# Fitting a nanobody to a charged site on a DUF4267 protein

This site on a DUF4267 domain-containing protein from an Actinomycetes bacterium posed an awkward chemical problem. Acidic and basic side chains lay close together, much of the surface was loop, and there was little hydrophobic area to bury. Any polar group brought to it had to find a partner good enough to replace water.

Target sequence: MEDRELATLLGWTRIGVGAAFVMAPAKTSKLWMGENVDSVFTRMAGRTLGARDLALGVGLLTAIRRDSPARGWLEAGVLADSVDTFSATVGLRRLPKIRSLLFIAAGAGSVVAGRRLTGSGDLA

Starting nanobody (VHH): EVQLVESGGGLVQAGESLRLSCAASGSDIEYLTAGWYRQPPGKQREGVAAIHKNGRIGYAESVKGRFAISKANAKNTVYLQMNSLRPEDTAVYYCKVRDDDTYYWGQGTQVTVSS

Backbone model:
């Protein structure tokens, strides 16, 4: 998979995850956390998190389609994914182990992919 | 339809220079995005440099300041000038051309940099 294709996949993944959180914040949070904590805070935080991923995904895809520099969007994505992965790691003792480990692995994989793509000459 | 032929690879010592050429046929590269990828031994193919359709040039951070990409439209050829070569630049180098959503690849040329 070449750099441009991988970046496109990453962008659509962010849009998908973001949309899930915006449209169904409580259900999406339960899916990865394993418990249903449905509150005003949970819904607002979920939608805000979703909006972040939507913005990053739309920004990345737009840069790719316009042949504009994508590095900034990739760097912001690495930051977001790093913080998400760190938060899941810190909370691992209080979260479902299997789901949290899967989320951490997916987050770490996204960080590695994003860091590789920020170094790409095709995306600069 | 578009055919790409790379040349100029070989074995060099660290610190030396090489110039890769990519001759295109079947389309005018003047109006296309052209670039170079490389695949180091045991690693995935990575983007090295590109001249985009809009004229913008991009480089991988690992080669910035050492490599220079250019086009000679009269010869329908894309070049990659590689200066100050390092052993980690050892890879098969591929020419790539993009016409909207269609990609064309060359066969690759081996570049080996010994220490």
């Amino acid at each position: 998979m070449e750099d441009r294709e991988l970046a496109t996949l990453l962008g659509w993944t962010r849009i998908g995850v973001g949309a899930a959180f915006v449209m169904a914040p409580a259900k999406t949070s339960k899916l990865w956390m394993g418990e249903n904590v449905d509150s005003v805070f949970t819904r607002m935080a979920g939608r805000t998190l979703g909006a972040r991923d939507l913005a990053l995904g739309v920004g990345l895809l737009t840069a790719i389609r316009r042949d504009s520099p994508a590095r900034g969007w990739l760097e912001a994505g690495v930051l977001a994914d790093s913080v998400d992965t760190f938060s899941a790691t810190v909370g691992l003792r209080r979260l479902p182990k299997i789901r949290s480990l899967l989320f951490i692995a997916a987050g770490a994989g996204s960080v590695v992919a994003g860091r590789r793509l920020t170094g790409s000459g095709d995306l600069a | 339809e578009v055919q790409l032929v790379e040349s100029g690879g070989g074995l060099v010592q660290a610190g030396e220079s090489l110039r890769l050429s990519c001759a295109a046929s079947g389309s005018d590269i003047e109006y296309l995005t052209a670039g170079w990828y490389r695949q180091p031994p045991g690693k995935q193919r990575e983007g090295v440099a590109a001249i985009h359709k809009n004229g913008r040039i991009g480089y991988a951070e690992s080669v910035k300041g050492r490599f220079a990409i250019s086009k000679a439209n009269a010869k329908n050829t894309v070049y990659l000038q590689m200066n100050s070569l390092r052993p980690e630049d050892t890879a098969v180098y591929y020419c790539k051309v993009r016409d909207d959503d269609t990609y064309y690849w060359g066969q690759g040329t081996q570049v080996t940099v010994s220490s």

Numbering runs sequentially along each chain and follows no antibody scheme. All structures were predicted, and every binding outcome was computed from them rather than measured.

In the starting model, the nanobody's framework, CDR2 and CDR3 met the target's N-terminal E2, D3 and R4, the stretch from D67 to R71, and the C-terminal region from R116 to A124. Each mutant was made from, and compared with, the best design so far, called the template.

## 1. Y59T

Binding-wise, the Y59T mutant was predicted to be essentially unchanged. The binder's Y59, in CDR2, only grazed target R71, G121 and A124, and the smaller threonine still brushed the latter two. The aromatic ring apparently contributed little. The starting design remained the template.

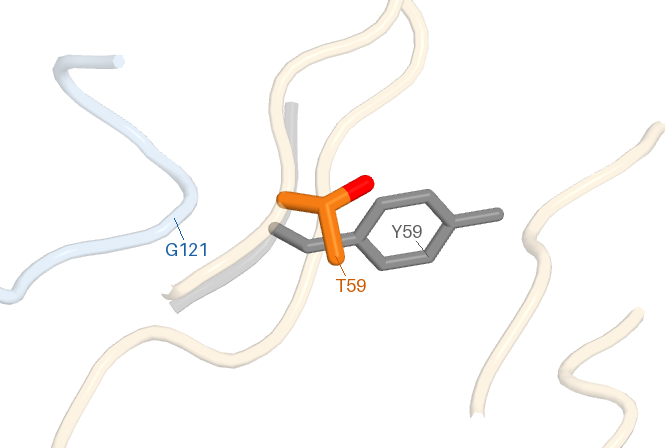
Y59T near target G121, with the old side chain in gray, the new one in orange and target residues in blue. Throughout, dashed lines are the polar contacts of just the one model drawn; only those that persist from model to model count as bonds in the text.

## 2. R56N

After R56N, the binder was expected to hold the target more loosely than the template did. In CDR2, R56 hydrogen-bonded to the backbone of target D67 and A124 and rested against S68 and P69. Asparagine can also donate hydrogen bonds, but may have been too short to join these segments. The mutant could not be placed reliably and was dropped.

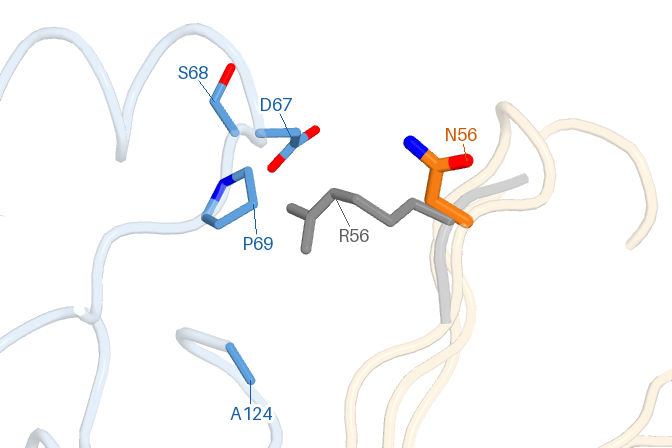
R56N laid onto the template's pose, with target D67, S68, P69 and A124.

## 3. Y103V

Y103V probably brought a gain in affinity, going by the prediction. The binder's Y103, in CDR3, made glancing contact with target E2, R4 and E5, whereas valine only skimmed E2. No new bond accounted for the gain, though shedding a bulky, poorly engaged ring beside charged residues may have helped. This mutant became the template.

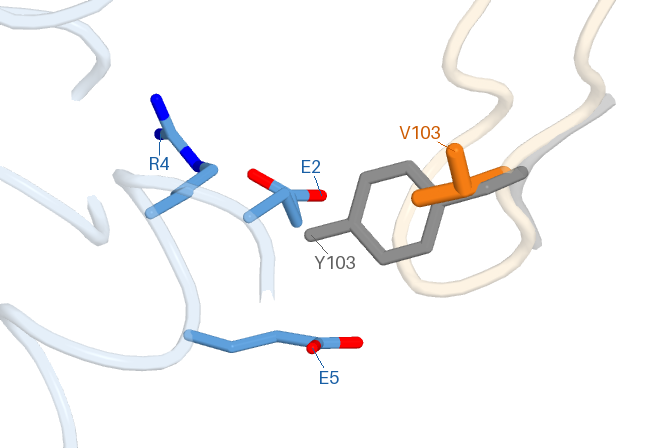
Y103V beside target E2, R4 and E5.

## 4. Y59L

Predicted binding improved with Y59L. In the template's model, this CDR2 position formed a backbone hydrogen bond to target R71, and leucine kept it. The new contacts appeared elsewhere, as binder T33 and H52 each gained a hydrogen bond to target D67. Leucine may therefore have acted indirectly, by altering how the neighboring loops sat. It was carried forward with V103.

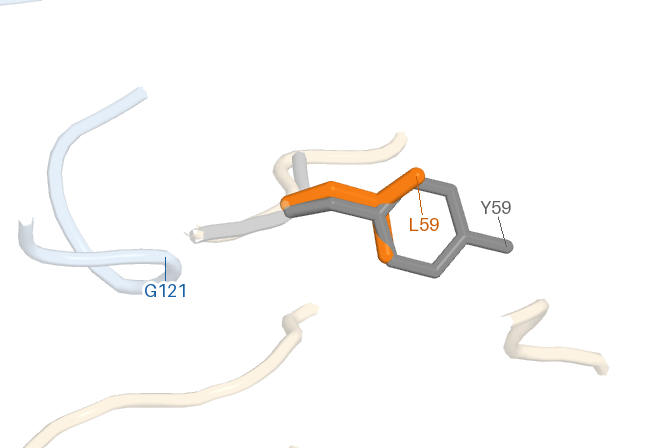
Y59L near target G121.

## 5. R98G

With R98G, the modelled hold on the target was far looser than the template's. The binder's R98, in CDR3, formed a salt bridge with target D67 and lay against R4 despite their like charges. Glycine removed both interactions and could also have made the loop more flexible. No dependable binding pose emerged, and R98 stayed.

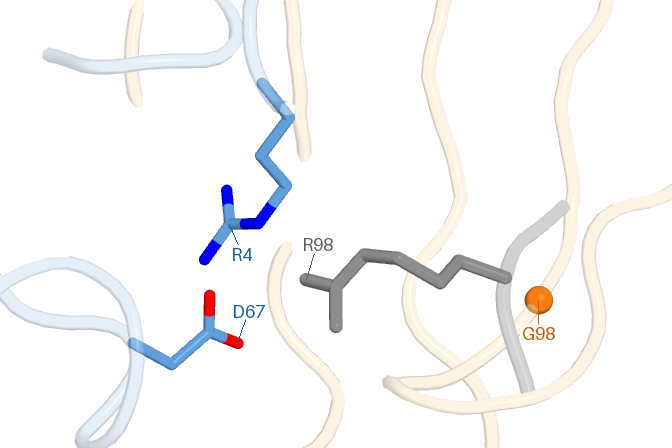
R98G laid onto the template's pose, with target R4 and D67.

## 6. R56K

The prediction for R56K pointed to a large loss in affinity. Lysine preserved the positive charge, yet the mutant's position on the target was left uncertain. Arginine's broad guanidinium group can donate hydrogen bonds in several directions, which plausibly let it engage the backbone of both target D67 and A124 where a compact amine could not. The change was discarded.

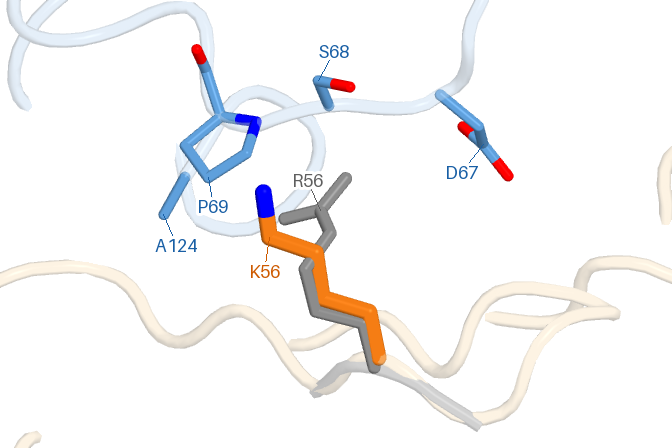
R56K superimposed on the template's pose, with target D67, S68, P69 and A124.

## 7. K53L

In binding terms, K53L was computed to be about level with the template. This CDR2 residue made only marginal contact with target D67, whether it was lysine or leucine. The lysine had formed no salt bridge there, so its charge seemingly mattered little. The template kept K53.

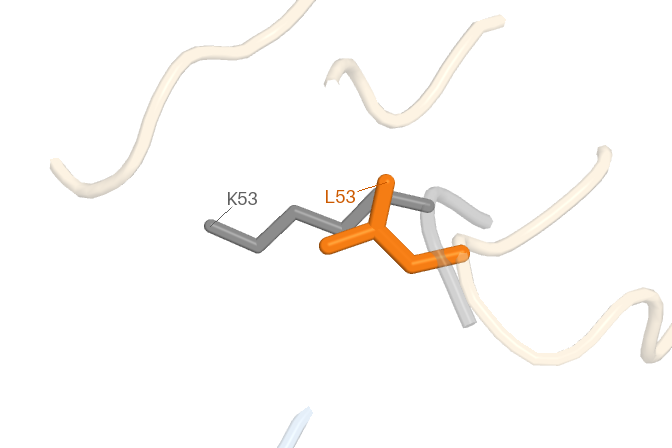
K53L, with no target residue close enough to be drawn.

## 8. R56F

After R56F, the binder was predicted to grip the target much more loosely. A phenyl ring could in principle lie against target P69, as the arginine did, but it cannot hydrogen-bond to the backbone of D67 or A124. The mutant had no trustworthy pose, suggesting that size and a flat surface were insufficient. It was not kept.

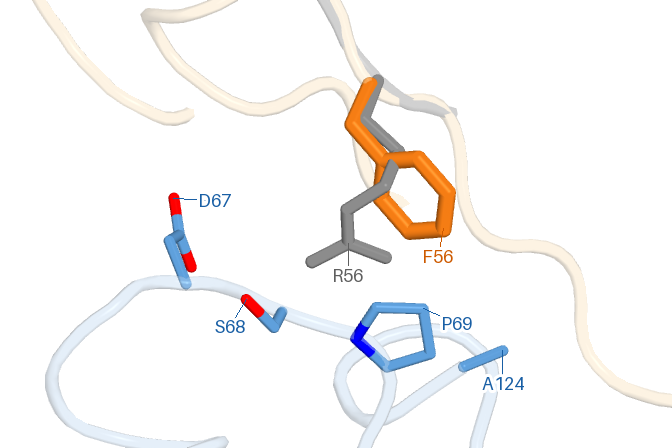
R56F laid onto the template's pose, with target D67, S68, P69 and A124.

## 9. H52R

H52R gave a probable gain in predicted affinity. The binder's H52, in CDR2, had touched and hydrogen-bonded to target D67. Arginine kept the packing, formed a salt bridge with D67 and reached the backbone of D122 and A124 with hydrogen bonds. Binder R98 also gained a salt bridge to target D122.

Tying the D67 loop to the target's tail apparently outweighed two costs: R52 came near the like charge of target R4, and binder L59 lost its backbone bond to R71. The new template carried R52, L59 and V103.

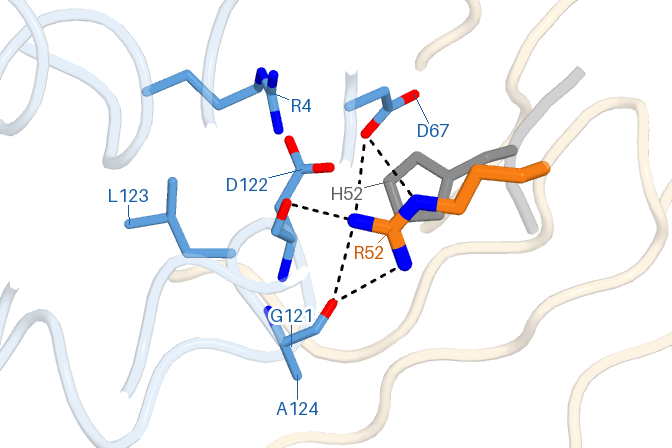
H52R among target R4, D67, G121, D122, L123 and A124.

## 10. R98Q

Modelled binding was severely impaired by R98Q. The arginine had by now been bridging target D67 and D122, while neutral glutamine merely brushed R4. Binder R52 picked up a salt bridge to D122 and L59 regained its backbone bond to R71, without rescuing the mutant. Pairing with the aspartates seemed worth much more than relieving repulsion from R4, so the template stood.

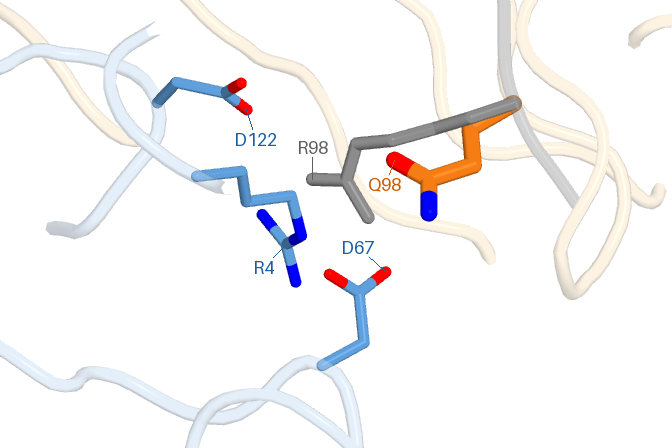
R98Q with target R4, D67 and D122.

## 11. R56T

The R56T mutant was expected to hold on less tightly than the template. Short threonine lost the hydrogen bonds to the backbone of target D67 and A124 and only grazed P69. Binder R52 gained a bond to the D67 backbone and no longer sat close to target R4, but this apparently fell short of replacing R56. The change was set aside.

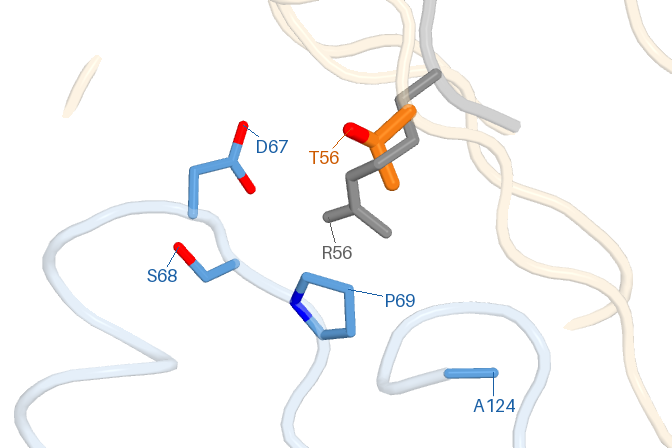
R56T with target D67, S68, P69 and A124.

## 12. K96H

For K96H, the computed verdict was a likely loss in affinity. The binder's K96, at the base of CDR3, formed salt bridges with target E2 and D122, linking the two ends of that chain. Histidine, shorter and mostly uncharged at neutral pH, kept only a faint contact with D122. The acidic pair appeared to need a full charge on a long side chain, and K96 was retained.

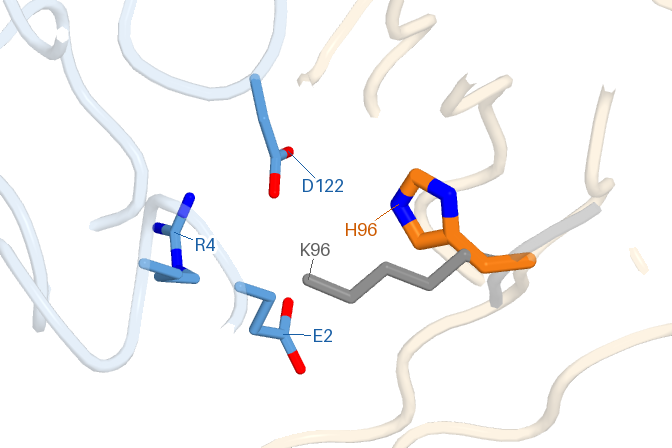
K96H with target E2, R4 and D122.

## 13. L59F

Predicted binding was impaired in the L59F mutant. Leucine and phenylalanine both sat lightly against target S120, G121 and A124, so direct contacts did not explain the difference. Nearby, binder E61 lost a backbone-to-backbone hydrogen bond with target G119, hinting that the ring shifted the local fit. Leucine stayed, having now outperformed both tyrosine and phenylalanine.

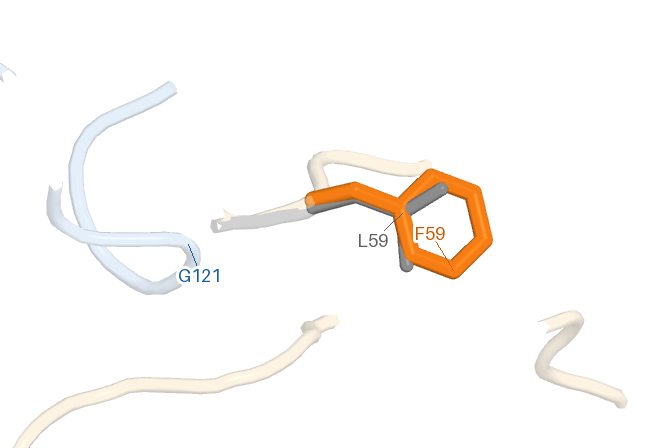
L59F near target G121.

## 14. R56I

After R56I, the predicted hold was looser than the template's. Isoleucine packed against target P69 but could not supply arginine's hydrogen bonds. Binder T33 gained packing on target D67 and R52 bonded to its backbone, while Y37 lost packing on E2 and E61 lost its backbone bond to G119. Hydrophobic contact with the proline seemed a poor substitute, and the mutant was dropped.

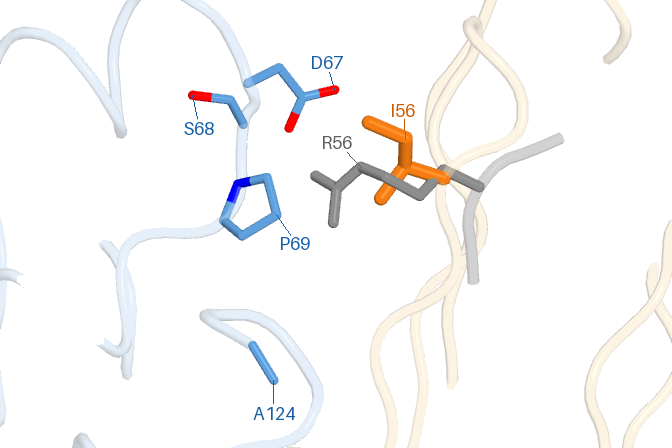
R56I with target D67, S68, P69 and A124.

## 15. G58P

G58P probably cost a great deal of affinity, according to the model. The binder's G58, in CDR2, lay just within reach of target G121 and A124, and the proline mutant yielded no credible pose. Losing such light contacts hardly explained this. Proline restricts the backbone and removes its amide hydrogen, so it may have distorted the segment carrying R52 and R56. Glycine was kept.

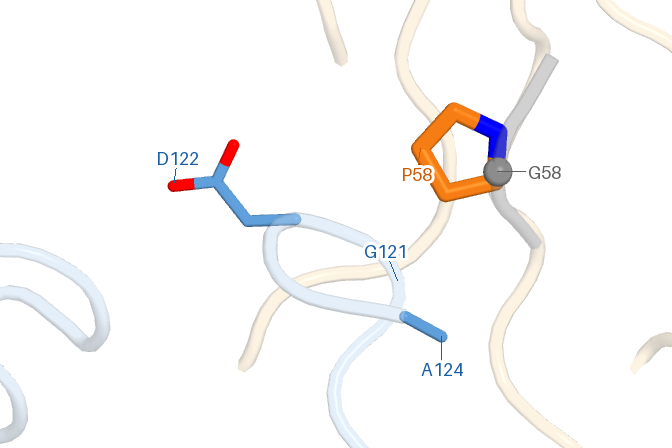
G58P laid onto the template's pose, with target G121, D122 and A124.

## 16. R56K

Tested again, now alongside R52, R56K left predicted binding heavily impaired. Lysine made no lasting contact with the target, giving up arginine's bonds to the backbone of D67 and A124. Binder R52 gained a bond to the D67 backbone, but binder R45 lost its backbone hydrogen bond to target R116. Positive charge alone again seemed inadequate at position 56, and the template was unchanged.

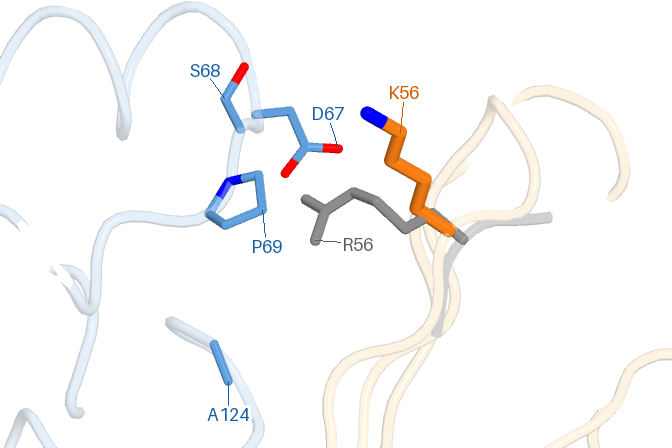
R56K with target D67, S68, P69 and A124.

## 17. R98K

With R98K, the binder was computed to hold the target far less tightly. Lysine stayed near the like charge of target R4 but formed neither salt bridge, to D67 or to D122. Binder R52 gained a salt bridge to D122, while R56 lost its packing on S68. Together with the glycine and glutamine results, this suggested that position 98 needed arginine's reach and shape as well as its charge. R98 remained.

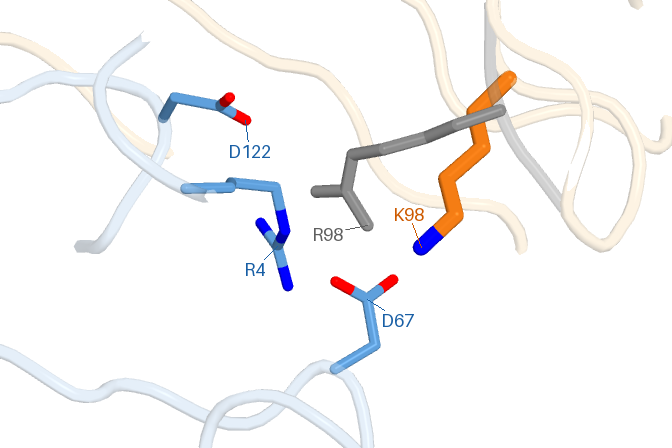
R98K with target R4, D67 and D122.

## 18. T33I

The calculation indicated a probable steep loss in affinity for T33I. The binder's T33, in CDR1, hydrogen-bonded to target D67, whereas isoleucine could only press against it. Binder R52 also lost its salt bridge to D67, and R98 lost its bridge to D122. Putting a larger, nonpolar group beside the carboxylate appeared to upset the surrounding network. The change was not adopted.

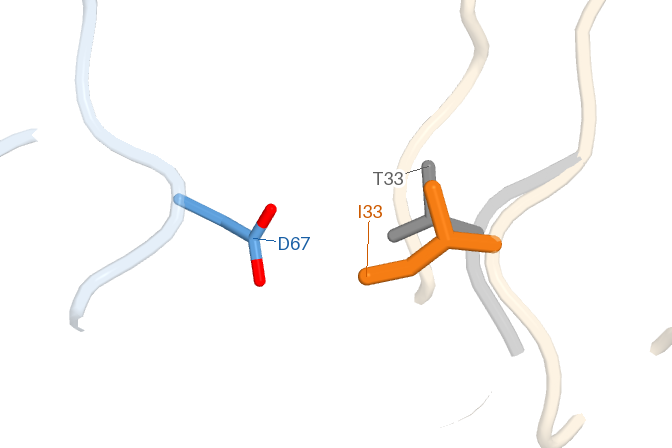
T33I beside target D67.

## The resulting design and what the target wants

The best design combined H52R, Y59L and Y103V. It was predicted to bind far better than the starting nanobody, although confidence in its modelled interface was only moderate.

Final sequence: EVQLVESGGGLVQAGESLRLSCAASGSDIEYLTAGWYRQPPGKQREGVAAIRKNGRIGLAESVKGRFAISKANAKNTVYLQMNSLRPEDTAVYYCKVRDDDTVYWGQGTQVTVSS

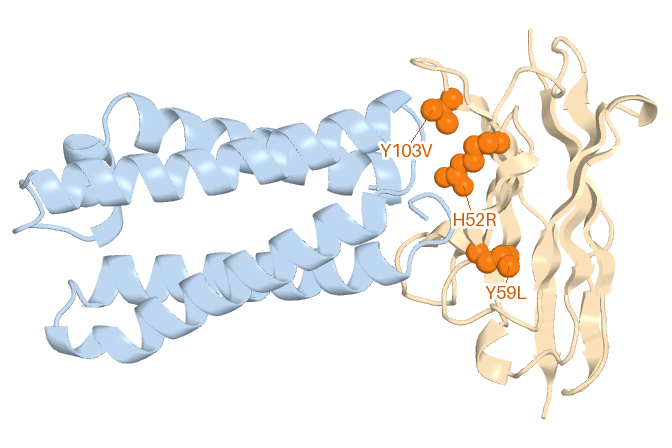
The final complex, with the target in pale blue, the binder in pale orange and the side chains that differ from the start as orange spheres.

The predictions favored a polar network centered on target D67 and D122. On the binder, that meant arginine at 52 to pair with D67 and reach the tail's backbone, arginine at 98 to bridge both aspartates, and arginine at 56 to join the backbone of D67 and A124. Lysine suited position 96, between target E2 and D122, and a small hydroxyl-bearing threonine suited 33, beside D67.

Around that center, binder Y37 hydrogen-bonded to target E2 and D122, W105 rested on E2, and E61 paired with R71. Binder Q44 and R45 met target R116, and G47 bonded to D3 and G121. These framework positions were never varied, so their preferences remained untested.

At the edges, the predictions favored leucine at 59 and valine at 103 over the original tyrosines, for reasons the contacts left unclear, while 53 accepted lysine or leucine. They argued against proline at 58, against nonpolar replacements for the hydrogen-bonding residues at 33 and 56, against giving up the charge at 96 or 98, and against treating lysine as a stand-in for arginine at 56 or 98.